Client: What chemical problem does this site pose for a binder?

Consultant: It mixes exposed aromatic rings, charged side chains and bare loop backbone, so a binder has to cover greasy surface while satisfying the polar groups beside it. The target is a phosphotyrosine protein phosphatase I domain-containing protein from Micrococcales. All structures and outcomes here are computed predictions, untested by experiment.

Client: The target sequence is: MTTALPLSVLVVCTGNICRSPLAEQLLAARLDRSFLLSSAGTFAETSSPMEPLSAELSRQYGGVPELHRARDLDVDMIRAADLILTATREHRAAAVSMLPRASRYTFTLAEFARLAAYAGESGELVASDPRLVVQAAAASRGIAPPPGDPADDDIEDPYGRSRATHERVATRIDDLVSSIVGSFALAGGTGR

My starting minibinder, 63 residues long, is: MSLLEMLKAMIKYLRKEAGNYPREDVIRALEEIEAALEEMDPDDSEVRYALEQVRKFLERLRQ

Backbone model:
């Protein structure tokens, strides 16, 4: 039983029209009311709708893109978030540069998927509070095996690229979202 | 800081502060940013996106 406010999750990319709204919408479709999803961009035009092909792919994966309006990332959004998930390591660095204490809850999507999975495998995780999953992922830094190539934590920017590129990016995001949702659900199911 | 990051920072500044300057001065500054972006790698998605953002801003200012 959650005791308080939902876990606020902020997803960040550059323009807030391709990668971050896709990941936000897929998370929102698969997580329950214990989570509050939003997204922003490090260089976004306020109120831009989702890029059309990214919106099409969001619908295919169960997202609801029609109400998305882009937001430019600010320090208040970073301060208000309980978890920040970024498309790339550069986006992670940008968020942390704006508020250094946010490093404790700011991860790339790929990094968080890996660290949360590691934490779930390594020990018991009490599931009643998703904040514990975030804390466990942060604590797993420096303990969990790093990726073979650090660039594997970066999600490719599909803007202005082919349908095939957009589809590859969407598949990657879907896989990462599924892993993250599974880590939150596994923590919730530790009493099986 | 790379040239692209400096140009993006200038665009963000103008989005926030354009009302403090004559419109024609903001247009001129954006035209210089546009020209600089046009000299950069056209296959870079961030260059393409920044260029579209400048052009949309110019269109709004010129109407």
């Amino acid at each position: 039983m959650t005791t308080a406010l939902p876990l606020s999750v902020l997803v960040v990319c550059t323009g807030n029209i391709c990668r971050s709204p896709l990941a936000e919408q897929l998370l929102a479709a698969r997580l329950d009311r214990s989570f509050l999803l939003s997204s922003a961009g490090t260089f976004a035009e306020t109120s831009s709708p989702m890029e059309p092909l990214s919106a099409e792919l969001s619908r295919q994966y169960g997202g609801v893109p029609e109400l998305h309006r882009a937001r430019d990332l600010d320090v208040d959004m970073i301060r208000a978030a309980d978890l920040i998930l970024t498309a790339t390591r550069e986006h992670r660095a940008a968020a942390v540069s704006m508020l250094p204490r946010a490093s404790r809850y700011t991860f790339t999507l790929a990094e968080f998927a890996r660290l949360a999975a590691y934490a779930g495998e390594s020990g018991e995780l009490v599931a009643s509070d998703p904040r514990l999953v975030v804390q466990a992922a942060a604590a797993s830094r420096g303990i969990a095996p790093p990726p073979g190539d650090p660039a594997d934590d970066d999600i490719e920017d599909p803007y202005g690229r082919s349908r095939a590129t957009h589809e590859r990016v969407a598949t990657r995001i879907d896989d990462l979202v599924s892993s993250i949702v599974g880590s939150f659900a596994l923590a919730g199911g530790t009493g099986r | 800081m790379s040239l692209l990051e400096m140009l993006k920072a200038m665009i963000k500044y103008l989005r926030k502060e354009a009302g403090n300057y004559p419109r024609e001065d903001v247009i001129r500054a954006l035209e210089e940013i546009e020209a600089a972006l046009e000299e950069m790698d056209p296959d870079d998605s961030e260059v393409r996106y920044a260029l579209e953002q400048v052009r949309k801003f110019l269109e709004r200012l010129r109407q």

How does it sit?

Consultant: Its first helix lies against the target loop carrying Phe43. Its third helix runs between that loop and the one carrying target Asp157 and Tyr159. Each step makes replacements in the reference, meaning the best binder so far, and is compared with it.

Client: By your best estimate, do Lys8 to Met and Glu46 to Gln strengthen, weaken or preserve binding?

Consultant: They strengthen it, by this estimate, and this becomes the reference. Met8, in the first helix, rests on target Phe43 as lysine did, but without a charge. Gln46, in the third, keeps the hydrogen bond to target Thr14 while removing a negative charge near target Asp157. Binder Tyr49 also gains a hydrogen bond to the Phe43 backbone. Either replacement could be responsible.

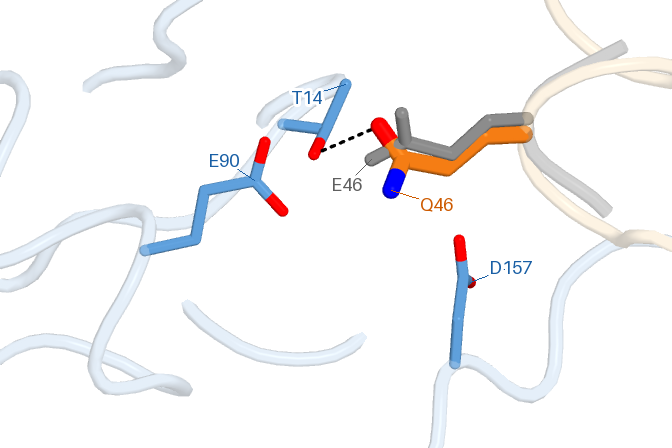
Glu46 to Gln near target Thr14, Glu90 and Asp157, with the old side chain gray, the new one orange and target residues blue. Each close-up shows one of several predicted models, with close polar atoms joined by dashes; the text goes by what most predictions agree on, which may be fewer bonds.

Client: Are Glu5 to Asp and Gln46 to Glu bad news for binding?

Consultant: Neither good nor bad in the prediction, so the reference stays. Glu46 still bonds to target Thr14, but sits near the target's acidic Glu90 and Asp157. Meanwhile the shorter Asp5 withdraws the first helix's charge from Glu90. The effects may cancel, or both may be small.

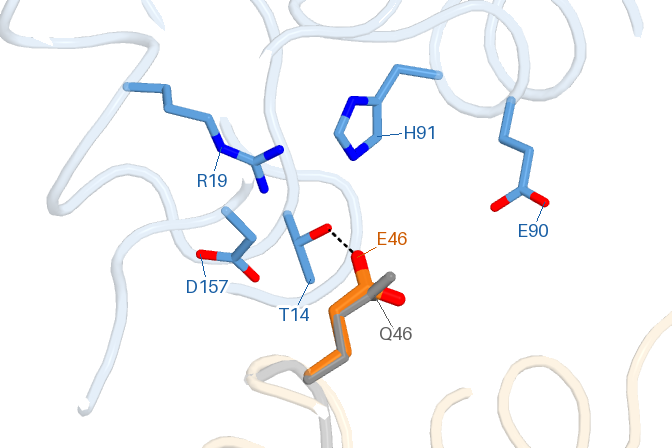
Gln46 to Glu among target Thr14, Arg19, Glu90, His91 and Asp157.

Client: So if I introduce Met8 to Lys and Phe57 to Met, does binding go down?

Consultant: Yes, predicted binding drops. Lys8 still touches target Phe43, but binder Arg15 and Tyr49 lose their hydrogen bonds to that loop's backbone, although Gln46 gains one to target Asp157. Methionine may be the better neighbor for the ring. Position 57 has no steady target contact either way, but could matter through the binder's own packing.

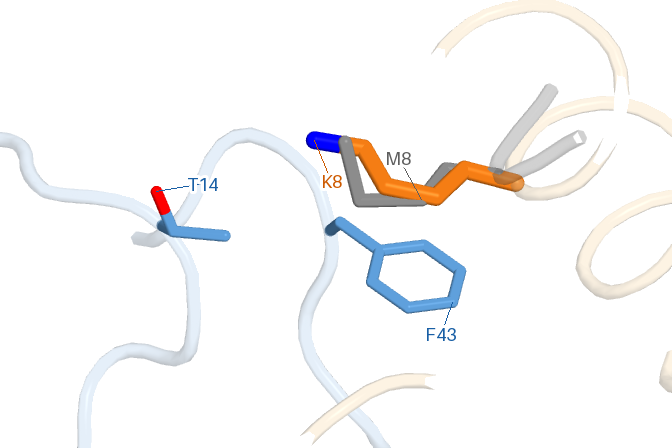
Met8 to Lys beside target Thr14 and Phe43.

Client: True or false: with Ile11 to Asp, Arg48 to Trp, Tyr49 to Leu and Glu52 to Phe, the binder no longer binds as well as the reference.

Consultant: True, it is predicted to bind far less well, with no reliable placement on the target. In the reference, Ile11 covers target Phe43, Arg48 and Glu52 engage target Tyr159, and Tyr49 spans both rings. A charge against Phe43 or a smaller residue at the center could hurt, but the causes can't be separated.

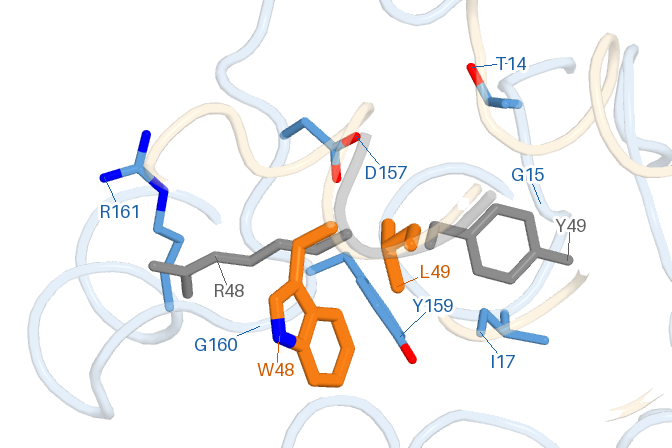
Tyr49 to Leu and Arg48 to Trp, laid onto the reference pose near target Gly15, Ile17, Tyr159 and Gly160.

Client: What happens to binding with Ile11 to Val and Tyr49 to Trp?

Consultant: It likely goes up, and both are carried forward. Val11 still meets target Phe43. Trp49 keeps tyrosine's contacts with target Gly15, Ile17, Phe43 and Tyr159, including the backbone hydrogen bond, and extends to Ala44 and Glu45. The larger ring plausibly fills this space better, though valine may contribute. The gain comes despite losing salt bridges from binder Lys12 to target Asp72 and binder Arg60 to target Glu45.

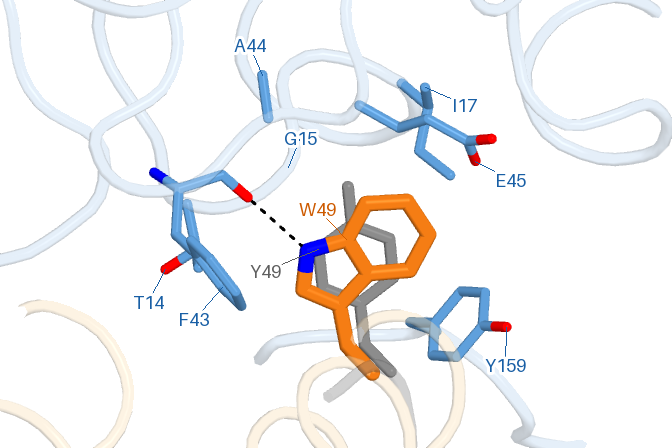
Tyr49 to Trp among target Gly15, Ile17, Phe43, Ala44, Glu45 and Tyr159.

Client: Do Asp44 to Arg and Gln53 to Asp compromise recognition of the target?

Consultant: Yes, predicted recognition is severely compromised, and no convincing complex emerges. The binder's loop residue Asp44 only grazes target Arg161, but arginine would put like charges together there. Gln53 lies on target Phe43, where a short, charged aspartate would probably cover the ring poorly and might repel target Glu45.

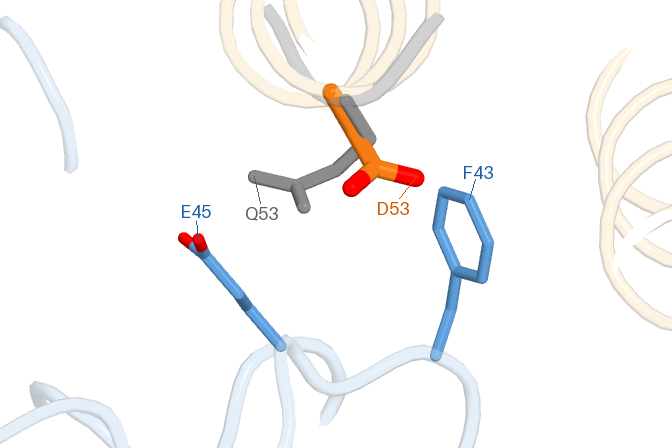
Gln53 to Asp, laid onto the reference pose beside target Phe43 and Glu45.

Client: Would you estimate that Glu5 to Ile and Glu52 to Met strengthen, weaken or preserve binding?

Consultant: They weaken it greatly, by this estimate. Ile5 removes a repulsion with target Glu90 but makes no steady contact. Met52 touches target Tyr159 without glutamate's hydrogen bond. Binder Asp43 and Ser45 also lose backbone-mediated bonds to that target loop, despite new contacts elsewhere. I suspect Glu52 helps hold the loop in register.

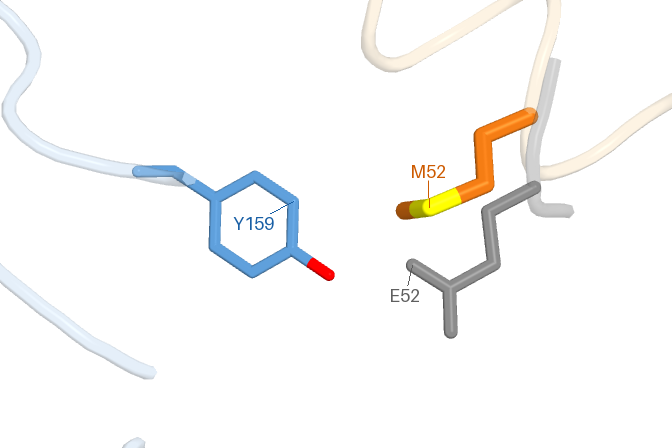
Glu52 to Met beside target Tyr159.

Client: Is it bad news for binding to combine Glu5 to Val, Asp25 to Ser, Asp43 to Tyr and Arg48 to Tyr?

Consultant: No, the prediction is good news, and this is the new reference. Tyr48 trades arginine's hydrogen bond to target Gly160 for packing against Tyr159 and Gly160, and binder Glu52 now packs on Tyr159 too. Binder Tyr43 keeps the bond to target Arg161, which uses the binder's backbone. Val5 removes the charge near target Glu90, while Ser25, in the second helix, has no steady contact. Aromatic packing and reduced repulsion are both plausible reasons, but neither is isolated.

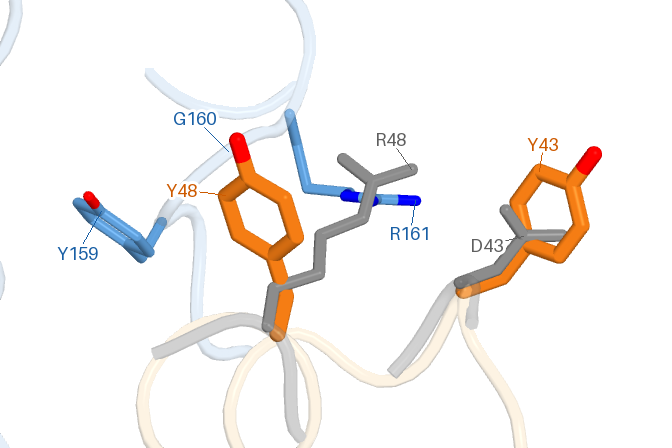
Arg48 to Tyr and Asp43 to Tyr beside target Tyr159, Gly160 and Arg161.

Client: If I introduce Val5 to Ala and Lys56 to Phe, does binding go down?

Consultant: Yes, it is expected to drop sharply, leaving the binding position uncertain. Val5 hardly reaches target Glu90, whereas Lys56, in the third helix, forms a salt bridge with target Glu45. Phenylalanine cannot pair with that charge, which makes it the likelier cause.

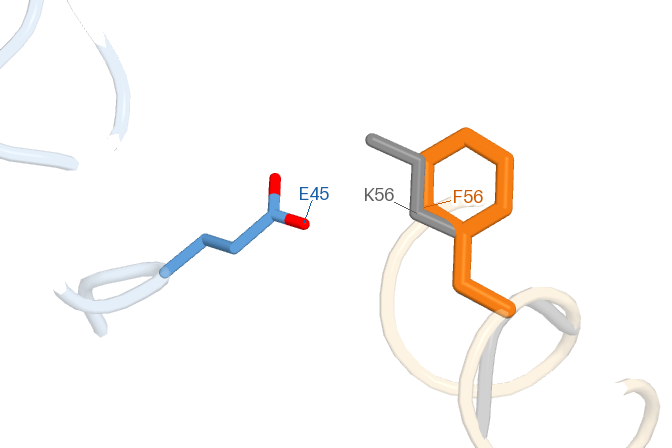
Lys56 to Phe, laid onto the reference pose beside target Glu45.

Client: True or false: with Lys12 to Met and Arg15 to Leu, binding falls short of the reference.

Consultant: True, predicted binding is far weaker, without a dependable pose. Both original residues lie along target Phe43 while their tips hydrogen-bond to backbone, Lys12 at target Thr42 and Arg15 at target Ala44. Methionine and leucine offer greasy surface but cannot donate those bonds, which probably explains the loss.

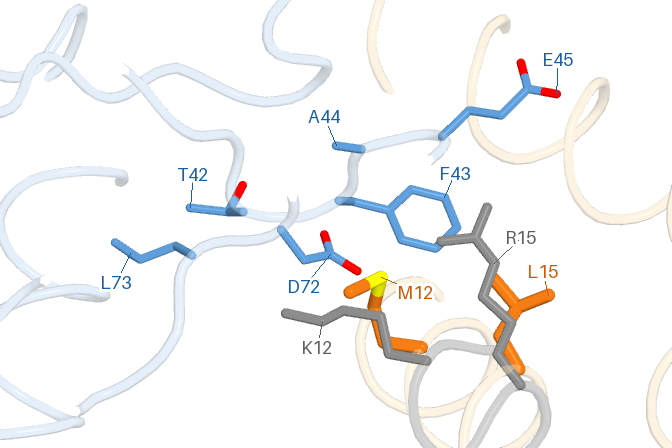
Lys12 to Met and Arg15 to Leu, laid onto the reference pose near target Thr42, Phe43 and Ala44.

Client: What happens with Met8 to Trp, Arg15 to Val, Ser45 to His and Glu52 to Phe?

Consultant: Binding likely goes far down, and the model finds no trustworthy arrangement. Valine and phenylalanine cannot make the side-chain hydrogen bonds to target Ala44 and Tyr159. Histidine may crowd the spot where the binder's small Ser45 bonds to the backbone of target Asp157 and Tyr159, and tryptophan adds bulk at target Phe43. Any of these could contribute.

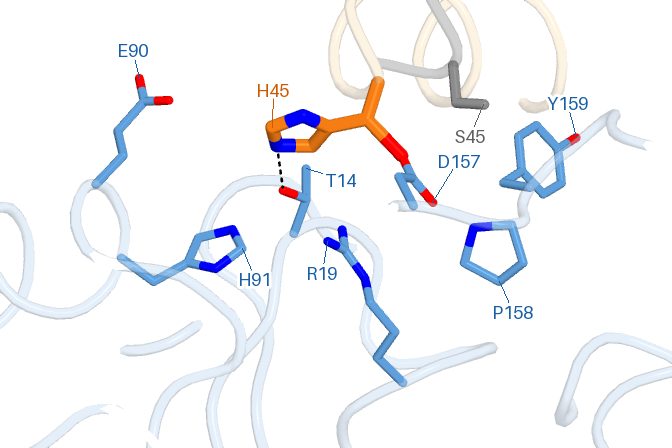
Ser45 to His near target Asp157, Pro158 and Tyr159.

Client: Do Gln46 to Glu and Tyr48 to His compromise recognition?

Consultant: Yes, modelled recognition is compromised. Glu46 keeps the bond to target Thr14 and gains a salt bridge with target Arg19, but again faces Glu90 and Asp157. His48 touches target Tyr159 and no longer covers Gly160. Since Glu46 appears in an earlier neutral step, I lean toward the smaller ring as the cause, though that step also changes position 5.

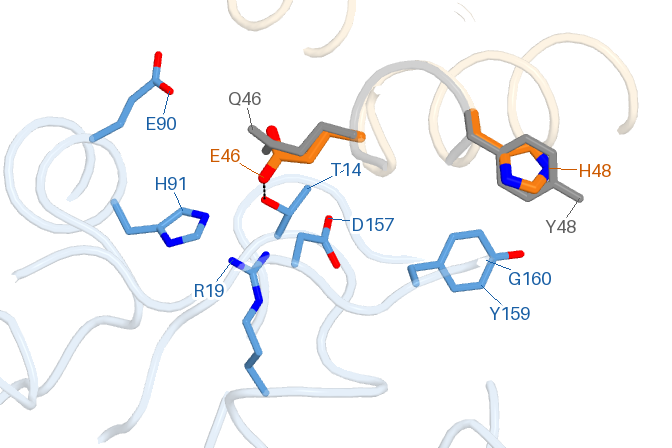
Gln46 to Glu and Tyr48 to His near target Thr14, Arg19, Glu90, Asp157, Tyr159 and Gly160.

Client: What is your estimate for Glu52 to Val and Gln53 to Glu: stronger, weaker or preserved binding?

Consultant: Much weaker, by this estimate, with no clear docking position. Valine cannot supply Glu52's hydrogen bond to target Tyr159. Gln53 lies against target Phe43 and Glu45, so glutamate would press acid against acid. That fits the earlier result with Asp53, although neither is tested alone.

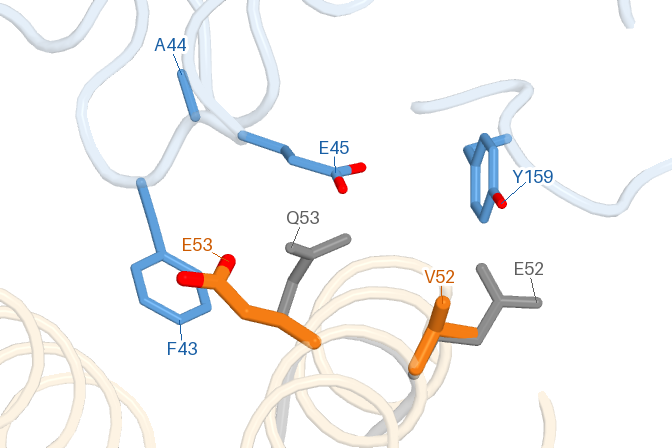
Gln53 to Glu and Glu52 to Val, laid onto the reference pose near target Phe43, Glu45 and Tyr159.

Client: Are Val5 to Ala and Ser45 to Arg bad news for binding?

Consultant: Yes, very bad news in the prediction. Ala5 has no steady contact. Arg45 gains a salt bridge with target Asp157 and still bonds to the Tyr159 backbone, but loses serine's bond to the Asp157 backbone and approaches the positive target Arg161. Binder Arg15, Tyr48 and Trp49 each lose some packing while other contacts form, suggesting that the bulk shifts the binder. Ala5 appears in both this and the Phe56 variant, so it may share the blame.

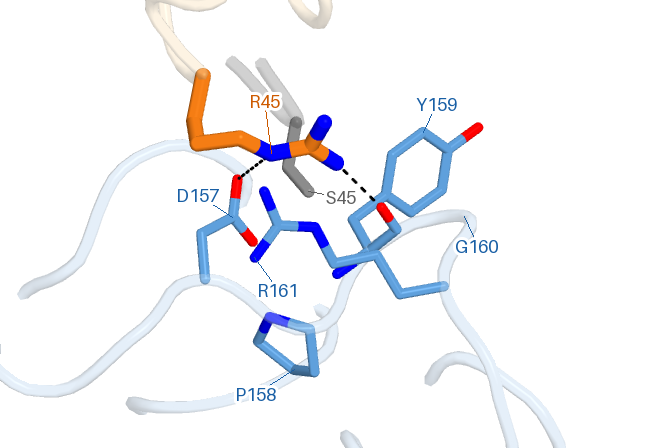
Ser45 to Arg beside target Asp157, Tyr159 and Arg161.

Client: So with Met8 to His and Glu52 to Val, does binding go down?

Consultant: Yes, computed binding drops steeply. His8 still rests on target Phe43, though it is more polar than methionine. Val52 scarcely reaches target Tyr159, giving up both packing and the hydrogen bond. Phenylalanine, methionine and valine at 52 all appear only in much poorer variants, which points to that bond, although other replacements always accompany them.

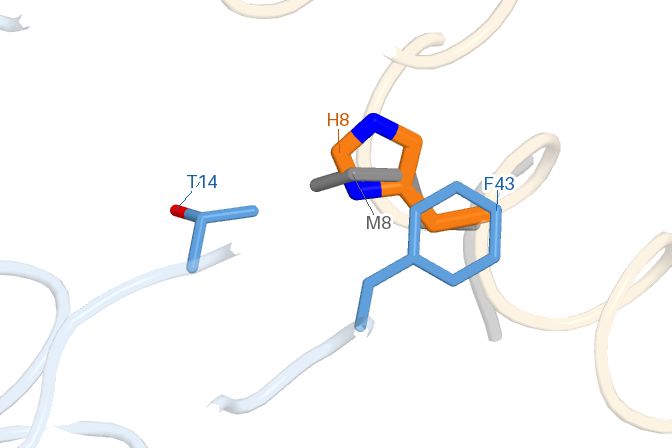
Met8 to His beside target Thr14 and Phe43.

Client: True or false: with Ser45 to Pro and Ala50 to Met, the binder no longer matches the reference.

Consultant: True, it is predicted to bind far less well. Pro45 touches target Asp157 but lacks serine's hydroxyl, and the bonds to the target's backbone disappear. Met50 reaches target Phe43, which alanine only brushes, but binder Trp49 loses its packing there. The new side chain may displace a more useful one.

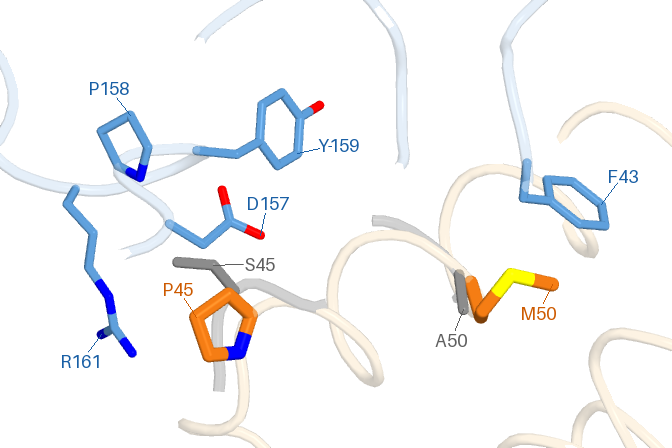
Ser45 to Pro and Ala50 to Met near target Phe43, Asp157 and Tyr159.

Client: Which design comes out best overall?

Consultant: The reference from step eight, with a confidently modelled interface and far better predicted binding than the start. It carries Val5, Met8, Val11, Ser25, Tyr43, Gln46, Tyr48 and Trp49.

Its sequence is: MSLLVMLMAMVKYLRKEAGNYPRESVIRALEEIEAALEEMDPYDSQVYWALEQVRKFLERLRQ

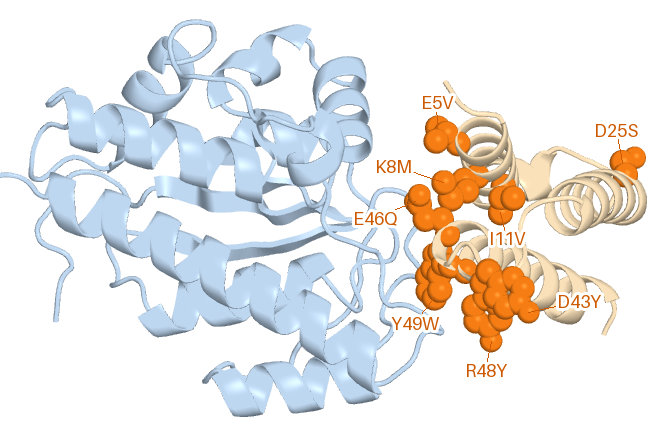
The whole final complex, with the target pale blue, the binder pale orange and side chains that differ from the start as orange spheres.

Client: What does this target want from a binder?

Consultant: The predictions favor covering its Phe43 and Tyr159 while keeping the hydrogen bonds around them, though every inference comes from grouped replacements. On the binder, that means a large aromatic at 49 spanning both rings, tyrosine at 48 over Tyr159, and modest hydrophobic side chains at 8 and 11 against Phe43. Long hydrogen-bond donors at 12 and 15 and a small serine at 45 hold the target's backbone. Glu52 bonds to target Tyr159, Lys56 pairs with target Glu45, and neutral glutamines suit 53 and, less certainly, 46.

The predictions argue against acids at 53, bulk or proline at 45, and trading the polar tips at 12, 15, 52 or 56 for purely hydrophobic side chains.